# Designing a nanobody against a tetratricopeptide repeat protein

The target is a tetratricopeptide repeat protein from Hyphomicrobiales, possibly a single domain of it.

Target sequence: MMMDIVADVLLMLSSFALRTQFLEKATFYSRVGVALYPEDVRLREIYAYALLVDGKIAEAKDALESITSNSRNVAFLRMKILLQLSPPSGERQNAIKIYLRKEYV

Starting nanobody, numbered sequentially rather than by an antibody scheme: QVQLQESGGGLVQAGGSLRLSCAASGSISDFDLVDWDRQAPGKQRELVATIADNGTTAYADSVKGRFTISRDNAKNTVYLQMNSLKPEDTAVYYCNARKHRVFAPDEDYWGQGTQVTVSS

Structure prediction before any mutation:
């Protein structure tokens, strides 16, 4: 129970740091979050996102591969990574379409 | 707050062409995707074409090879060139710009739409 509160705080700090464009803090809080709470999918998602925004595409891809959920965040991350890696156009187009079909919640 | 205004719709005969424009009140290069969607009466809205921030495009199978999406960042405008139009292309066409946010509200803006009618 108390460990869930710390995970929530790390998620909130990561999110605020991203919104204010403090990338070092965002990466730090989310990296600590993944290390302390390896099964928390939310922390893995925001860590992969922070890595992507920081231009660390290979690390973002690695962080994303361990996530089994099909959330809208995961679809976005897959799309952006594929766009950066420039695979054949069919893969990129499909990733865009998958993201666009995800509901806003 | 970004406002999107579609233009260029109208009545055209089958086989004809139209060019739709989506003018933004702010920078379109800040969005992850800008789309053209369409909705015919009694049907669900469907994706027609999209252009990503890096210029990658994607199209619905029903329009591939006939429609081309493009953008002009200097004019903050996205275009849809529609060639070889068919009566089944008849719909209201909407422009949509979106910026994804992780654990925050997305930025998602829609225009009011422009009518395209293709007569046989």
């Amino acid at each position: 129970m108390m460990m869930d509160i710390v995970a929530d705080v790390l998620l909130m700090l990561s999110s605020f740091a991203l919104r204010t464009q403090f990338l070092e803090k965002a990466t730090f809080y989310s990296r600590v979050g993944v290390a302390l709470y390896p099964e928390d999918v939310r922390l893995r998602e925001i860590y992969a996102y922070a890595l992507l925004v920081d231009g660390k595409i290979a690390e973002a891809k690695d962080a994303l591969e361990s996530i089994t959920s099909n959330s809208r965040n995961v679809a976005f991350l897959r799309m952006k990574i594929l766009l950066q890696l420039s695979p054949p156009s069919g893969e990129r187009q499909n990733a865009i379409k998958i993201y666009l079909r995800k509901e806003y919640v | 707050q970004v406002q999107l205004q579609e233009s260029g719709g109208g009545l055209v005969q089958a086989g004809g062409s139209l060019r739709l424009s989506c003018a933004a009140s702010g920078s379109i290069s800040d969005f992850d995707l800008v789309d053209w969607d369409r909705q015919a009466p009694g049907k669900q809205r469907e994706l027609v074409a999209t252009i990503a921030d890096n210029g990658t495009t994607a199209y619905a199978d029903s329009v591939k090879g006939r429609f081309t999406i493009s953008r002009d960042n200097a004019k903050n405008t996205v275009y849809l060139q529609m060639n070889s139009l068919k009566p089944e292309d008849t719909a209201v066409y909407y422009c949509n710009a979106r910026k994804h946010r992780v654990f925050a509200p997305d930025e998602d803006y829609w225009g009011q739409g422009t009518q395209v009618t293709v007569s046989s």

All structures and binding effects here are computed predictions that only experiments could confirm.

## Round 1: Leu33Arg

The template, our best design so far, is the starting nanobody. Its CDR1 residue Leu33 rests against target Met79, Ile96, Tyr99 and Leu100. What happens with arginine there?

Prediction: Binding is much weaker, so the template stays. Arg33 hydrogen-bonds to the backbone of target Tyr99 and Leu100 but leaves Met79 and Ile96. The nanobody shifts, losing CDR2 contacts with target Leu83. A long, charged side chain probably suits this greasy patch poorly.

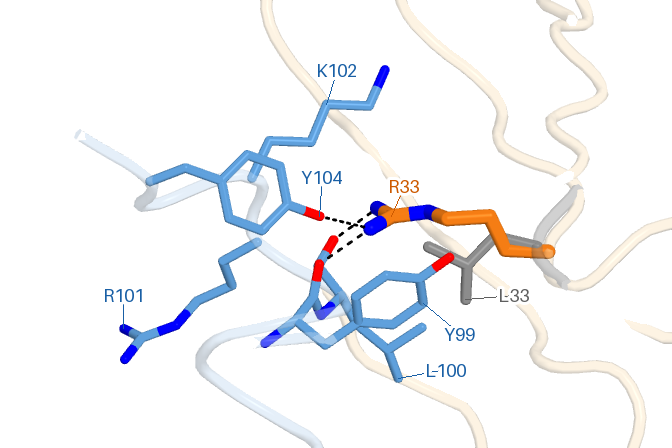
Leu33Arg near target Tyr99 and Leu100, with the old binder laid onto the new pose, the old side chain gray, the new one orange and target residues blue. Throughout, dashed lines are the polar contacts of just the one model drawn; a bond that most other predictions lack is treated as absent in the text.

## Round 2: Thr50Phe + Arg98Tyr

Binder Thr50 in CDR2 and Arg98 in CDR3 both touch target Leu100. How do aromatic rings fare in their place?

Prediction: The pair makes binding far weaker and is dropped. Phe50 reaches target Leu83, Ile96 and Leu100, and Tyr98 hydrogen-bonds to target Tyr99. However, binder Leu33 loses target Ile96, Tyr99 and Leu100. The rings may crowd it out, though their effects cannot be separated.

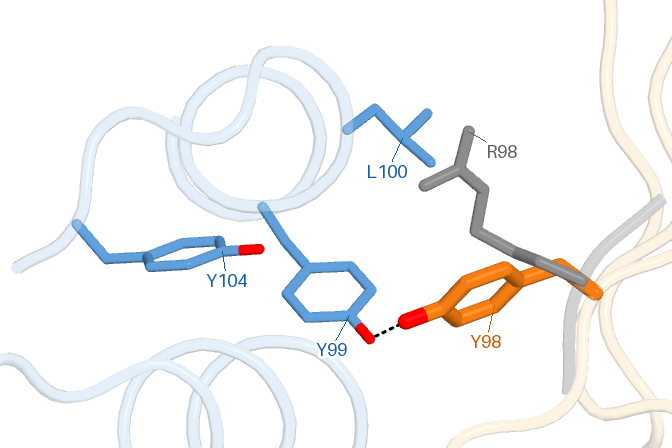
Arg98Tyr beside target Tyr99, Leu100 and Tyr104.

## Round 3: Asn54Thr + Ala104Leu

Binder Asn54 in CDR2 packs against target Leu83 and hydrogen-bonds to its backbone, while Ala104 in CDR3 has no steady partner. What do these swaps do?

Prediction: Binding is about the same, and the template stands. Thr54 only grazes target Leu83 and Gln84, while Leu104 meets target Arg19. A loss and a gain may cancel, or neither may matter much.

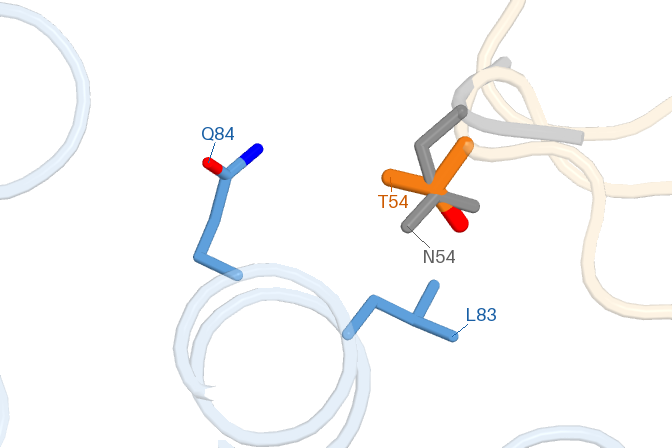
Asn54Thr beside target Leu83 and Gln84.

## Round 4: Tyr59Gly

Binder Tyr59 in CDR2 hydrogen-bonds through its backbone to target Lys97. What follows from removing its side chain?

Prediction: There is little change in binding, and the swap is not kept. Gly59 makes the same backbone bond, which suggests the ring contributes little to the interface.

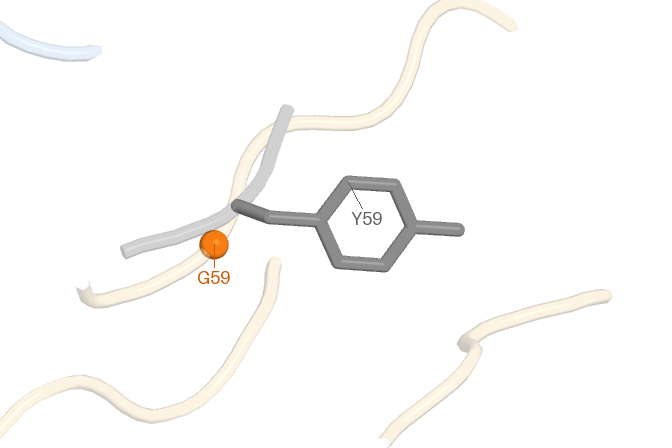
Tyr59Gly, with no target residue close enough to be drawn.

## Round 5: Arg98Pro

Binder Arg98 lies against target Leu100. How does proline do here?

Prediction: Binding becomes much weaker, with no reliable pose from which to read contacts. Proline restricts the backbone and lacks an amide hydrogen, so it may distort the base of CDR3. The template keeps arginine.

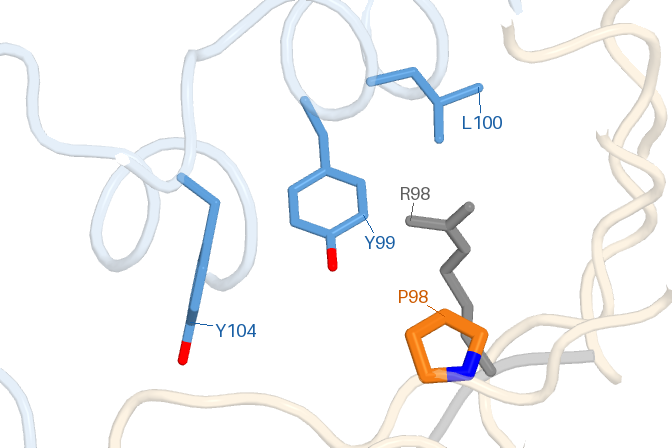
Arg98Pro with target Tyr99, Leu100 and Tyr104.

## Round 6: Arg98Asn

What if the same binder arginine, touching target Leu100, becomes a short, neutral asparagine?

Prediction: Binding is essentially unchanged, as is the template. Asn98 merely brushes target Arg72 and Tyr99. Arginine's length and charge appear dispensable, consistent with proline's trouble lying in the backbone.

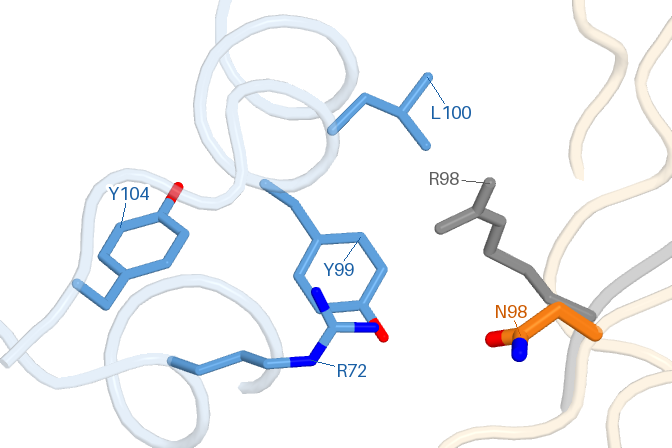
Arg98Asn near target Arg72, Tyr99, Leu100 and Tyr104.

## Round 7: Ala52Thr

Binder Ala52 in CDR2 touches target Leu83. What does a somewhat larger, branched side chain do?

Prediction: Binding is stronger, and this design becomes the template. Thr52 contacts both Leu83 and Ile96 of the target, probably filling space that alanine leaves open. Binder Ala58 also reaches target Ile96, and binder Asp61 forms a salt bridge with target Lys97. Some packing by binder Leu33, Asn54 and Arg98 is lost.

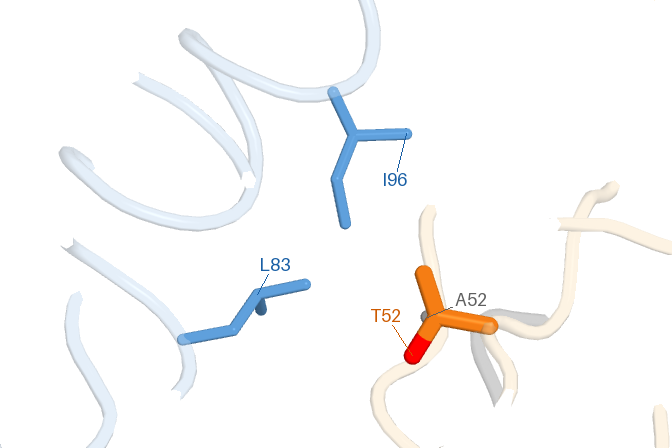
Ala52Thr with target Leu83 and Ile96.

## Round 8: Asp53Ala + Tyr59Leu

In CDR2, Asp53 forms a salt bridge with target Lys80, and Tyr59 makes its backbone bond to target Lys97. How does replacing both turn out?

Prediction: The result is weaker binding, and neither swap is kept. Leu59 preserves the backbone bond, but Ala53 has no steady contact, and binder Asn54 loses its bond to target Leu83. Since position 59 tolerated glycine, the missing salt bridge is the likelier cause.

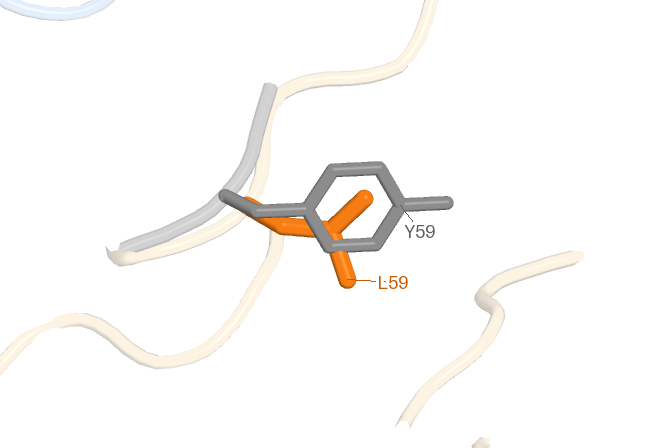
Tyr59Leu, with no target residue near enough to show.

## Round 9: Asn54Tyr + Thr56Trp

Binder Asn54 bonds to the backbone of target Leu83. Nearby Thr56 packs against target Leu83 and Ile96 and hydrogen-bonds to Arg92. What do large rings do in this part of CDR2?

Prediction: Binding is far weaker, leaving the template in place. Tyr54 bonds to target Gln84. Trp56 bonds to the backbone of target Leu83 but loses Ile96 and the Arg92 hydrogen bond. Binder Thr57 also loses its backbone bond to target Gln93, suggesting that the combined bulk displaces the loop.

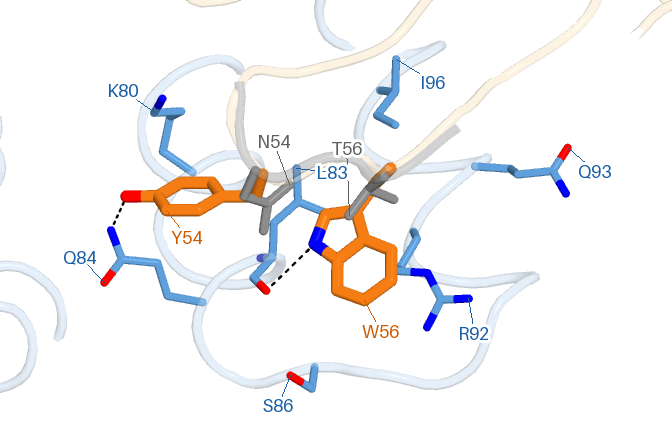
Asn54Tyr + Thr56Trp among target Leu83, Gln84, Arg92, Gln93 and Ile96.

## Round 10: Thr56Asp + Pro105Glu

Binder Thr56 touches target Leu83, Arg92 and Ile96, whereas Pro105 in CDR3 has no steady contact. What comes of making both acidic?

Prediction: Weaker binding rules the pair out. Asp56 forms a salt bridge with target Arg92 but leaves Ile96, and Glu105 finds no partner. Hydrogen bonds from binder Asn54, Thr57 and His100 to target Leu83, Gln93 and Arg72, respectively, disappear. The charge pair may not repay these losses, although removing proline could also unsettle CDR3.

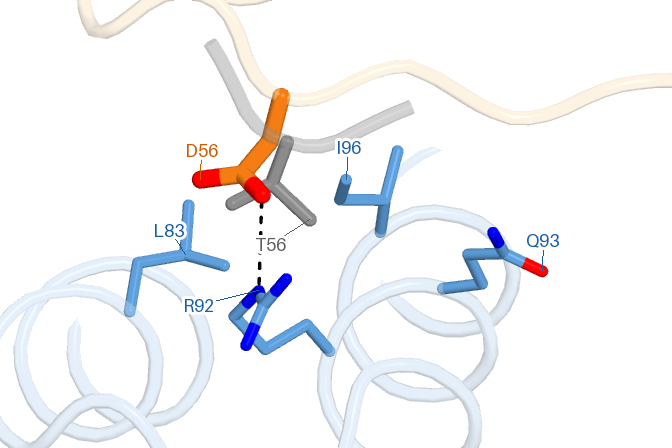
Thr56Asp with target Leu83, Arg92, Gln93 and Ile96.

## Round 11: Thr50Trp

Binder Thr50 sits against target Leu100. What does tryptophan do there as a single swap?

Prediction: Binding turns much weaker, so threonine stays. Trp50 contacts target Gln93, Ile96 and Lys97, while binder Thr56 and Thr57 lose their hydrogen bonds to target Arg92 and Gln93. As with phenylalanine in round 2, a ring here seems to gain contacts at its neighbors' expense.

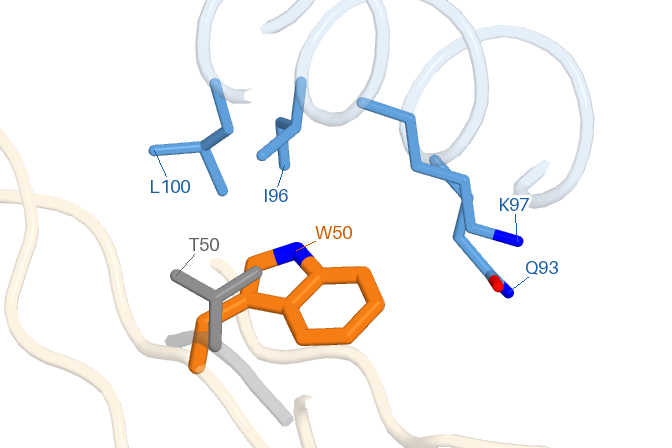
Thr50Trp among target Gln93, Ile96, Lys97 and Leu100.

## Round 12: His100Phe

Binder His100 in CDR3 hydrogen-bonds to target Arg72, Asn73 and Tyr99 and packs against Phe76. How does a nonpolar ring compare?

Prediction: Phenylalanine gives weaker binding and is discarded. The pose shifts, placing Phe100 against target Glu45, Ile46, Tyr49, Asn73, Phe76 and Leu77, while binder Leu33 and Thr50 leave target Leu100. Histidine's ring nitrogens probably position the nanobody through hydrogen bonds that phenylalanine cannot make.

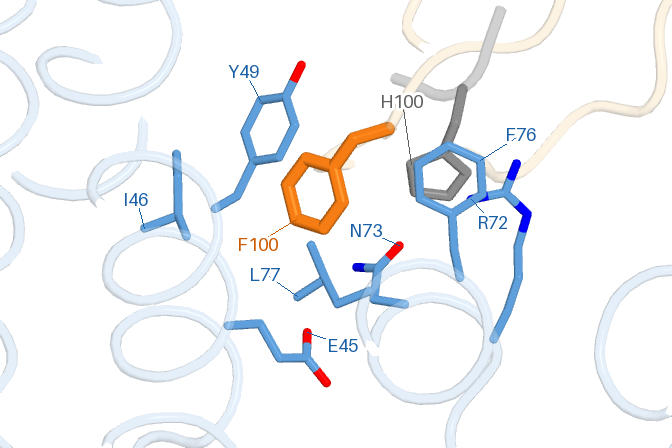
His100Phe with target Glu45, Ile46, Tyr49, Arg72, Asn73, Phe76 and Leu77.

## Round 13: Asn54Val + Phe103Tyr

Binder Asn54 bonds to the backbone of target Leu83, and Phe103 in CDR3 lies against target Leu11, Arg42 and Ile46. What happens when the first becomes nonpolar and the second gains a hydroxyl?

Prediction: Together they make binding stronger, and both enter the template. Val54 trades the hydrogen bond for packing against target Leu83. Tyr103 leaves target Ile46 but keeps Leu11 and Arg42, hydrogen-bonds to Glu45 and makes a backbone bond with Ser15. Each side chain plausibly suits its surroundings, but neither swap is tested alone.

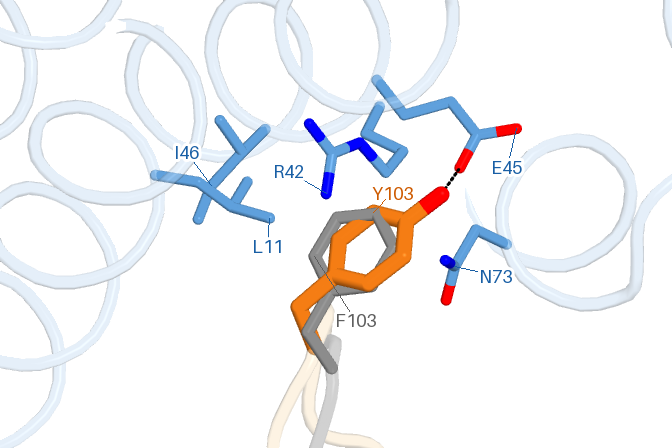
Phe103Tyr with target Leu11, Arg42, Glu45 and Ile46.

## Round 14: Asp53Ile + Asp106Asn

Binder Asp53 pairs with target Lys80, and Asp106 in CDR3 pairs with target Arg72. What is the effect of removing their charges?

Prediction: Binding comes out weaker, and the aspartates stay. Ile53 has no steady partner, Asn106 only skims target Arg72 and Tyr104, and binder His100 loses its backbone bond to target Tyr49. Lost charge pairing is the likely cause, echoing round 8, though each swap's share is unknown.

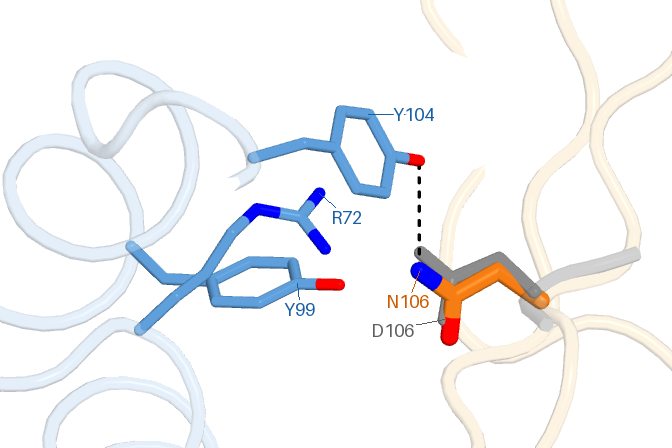
Asp106Asn near target Arg72, Tyr99 and Tyr104.

## Round 15: Thr56Leu

Binder Thr56 combines packing against target Leu83 and Ile96 with a hydrogen bond to Arg92. How does leucine alone compare?

Prediction: Binding is weaker, so the template keeps threonine. Leu56 touches target Leu83, Arg92, Gln93 and Ile96 but cannot make the hydrogen bond. Together with the tryptophan and aspartate designs, this suggests a site suited to a small side chain that both packs and bonds.

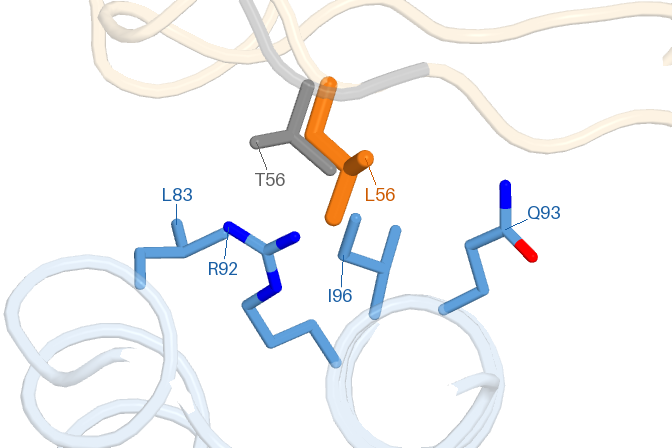
Thr56Leu among target Leu83, Arg92, Gln93 and Ile96.

## Round 16: Thr56Leu + Tyr103Thr

Binder Thr56 again starts against target Leu83, Arg92 and Ile96, while Tyr103 engages target Leu11, Ser15, Arg42 and Glu45. What if the leucine swap comes with a small residue at 103?

Prediction: This time binding is much weaker, and the template holds. Leu56 touches only target Leu83 and Arg92, and Thr103 only target Ser15 and Ile46. Binder His100 loses bonds to target Tyr49 and Arg72. The drop exceeds that of Thr56Leu alone, suggesting that the tyrosine helps seat CDR3.

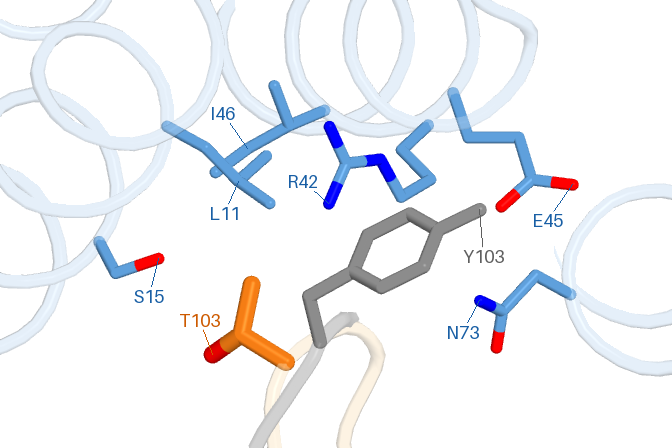
Tyr103Thr with target Leu11, Ser15, Arg42, Glu45 and Ile46.

## Round 17: Ala58Leu + Arg98Leu

Binder Ala58 in CDR2 touches target Gln93 and Ile96. Binder Arg98 now forms a salt bridge with target Glu103 but sits near the like charge of target Arg72. What does leucine do at both positions?

Prediction: Stronger binding makes this the new template. Leu58 adds target Lys97 to alanine's contacts, and Leu98 packs against target Tyr99. Binder Leu47 and Thr50 leave target Leu100, and binder Tyr59 loses its bond to target Lys97. Added nonpolar packing and relief from repulsion may outweigh the losses, including the salt bridge, but neither swap can be credited alone.

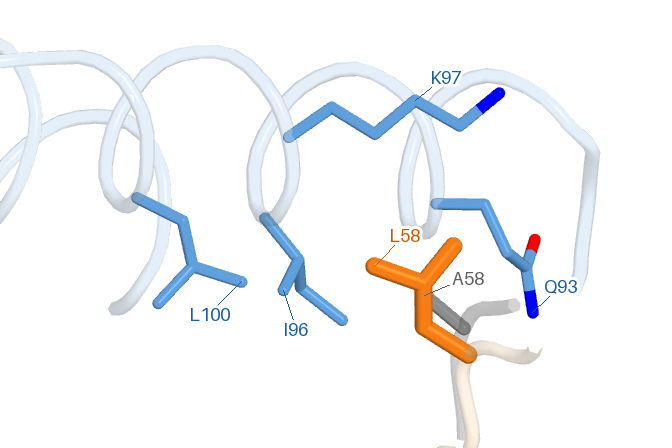
Ala58Leu with target Gln93, Ile96, Lys97 and Leu100.

## Round 18: Tyr103Lys

Binder Tyr103 packs against target Leu11, Arg42 and Glu45 and bonds with Ser15 and Glu45. How does a positive side chain fare?

Prediction: With lysine, binding is weaker, and the tyrosine stays. Lys103 retains only target Leu11 and forms no salt bridge with Glu45. Like threonine, it probably lacks the broad surface this site suits, and nearby target Arg42 may repel it.

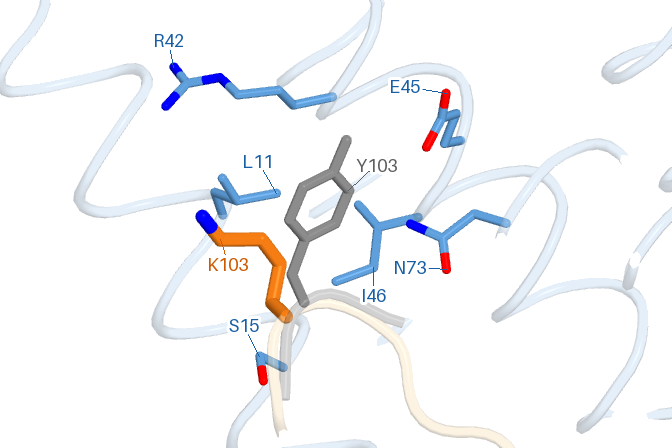
Tyr103Lys with target Leu11, Ser15, Arg42, Glu45 and Ile46.

## What this target wants from a binder

The best design, from round 17, carries Ala52Thr + Asn54Val + Ala58Leu + Arg98Leu + Phe103Tyr. Its predicted binding is much stronger than the starting nanobody's, and its interface is modelled with confidence.

Final sequence: QVQLQESGGGLVQAGGSLRLSCAASGSISDFDLVDWDRQAPGKQRELVATITDVGTTLYADSVKGRFTISRDNAKNTVYLQMNSLKPEDTAVYYCNALKHRVYAPDEDYWGQGTQVTVSS

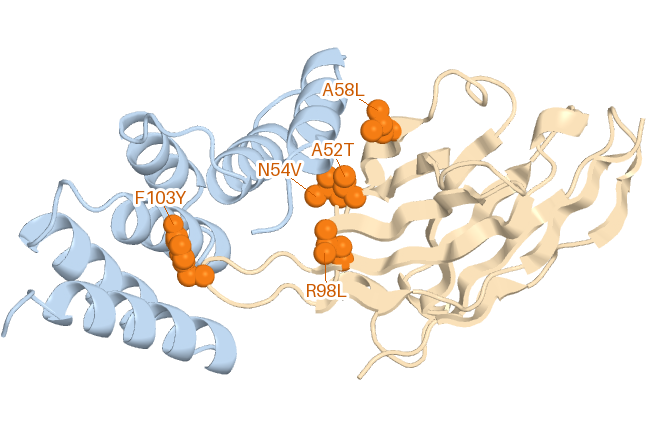
The whole final complex, with the target pale blue, the binder pale orange and side chains that differ from the start as orange spheres.

The predictions favor modest, largely nonpolar side chains against the target's Leu83, Ile96, Tyr99 and Leu100. Binder Leu33, Thr52, Val54, Leu58 and Leu98 cover this surface, although the last three were gained in paired swaps. Binder Thr56 adds a small hydroxyl-bearing side chain that bonds to target Arg92, while the side chain at binder position 59 seems to matter little.

In CDR3, the predictions favor rings that also hydrogen-bond: His100 against target Arg72, Asn73 and Tyr99, and Tyr103 against target Leu11, Arg42 and Glu45. They also support keeping binder Asp53 and Asp106 opposite target Lys80 and Arg72, though that evidence comes from combined swaps.

On the binder, the predictions argue against arginine at 33, bulky rings at 50 or at 54 and 56 together, leucine at 56, proline at 98, phenylalanine at 100, and threonine or lysine at 103. Above all, they disfavor new contacts that displace neighbors already well placed.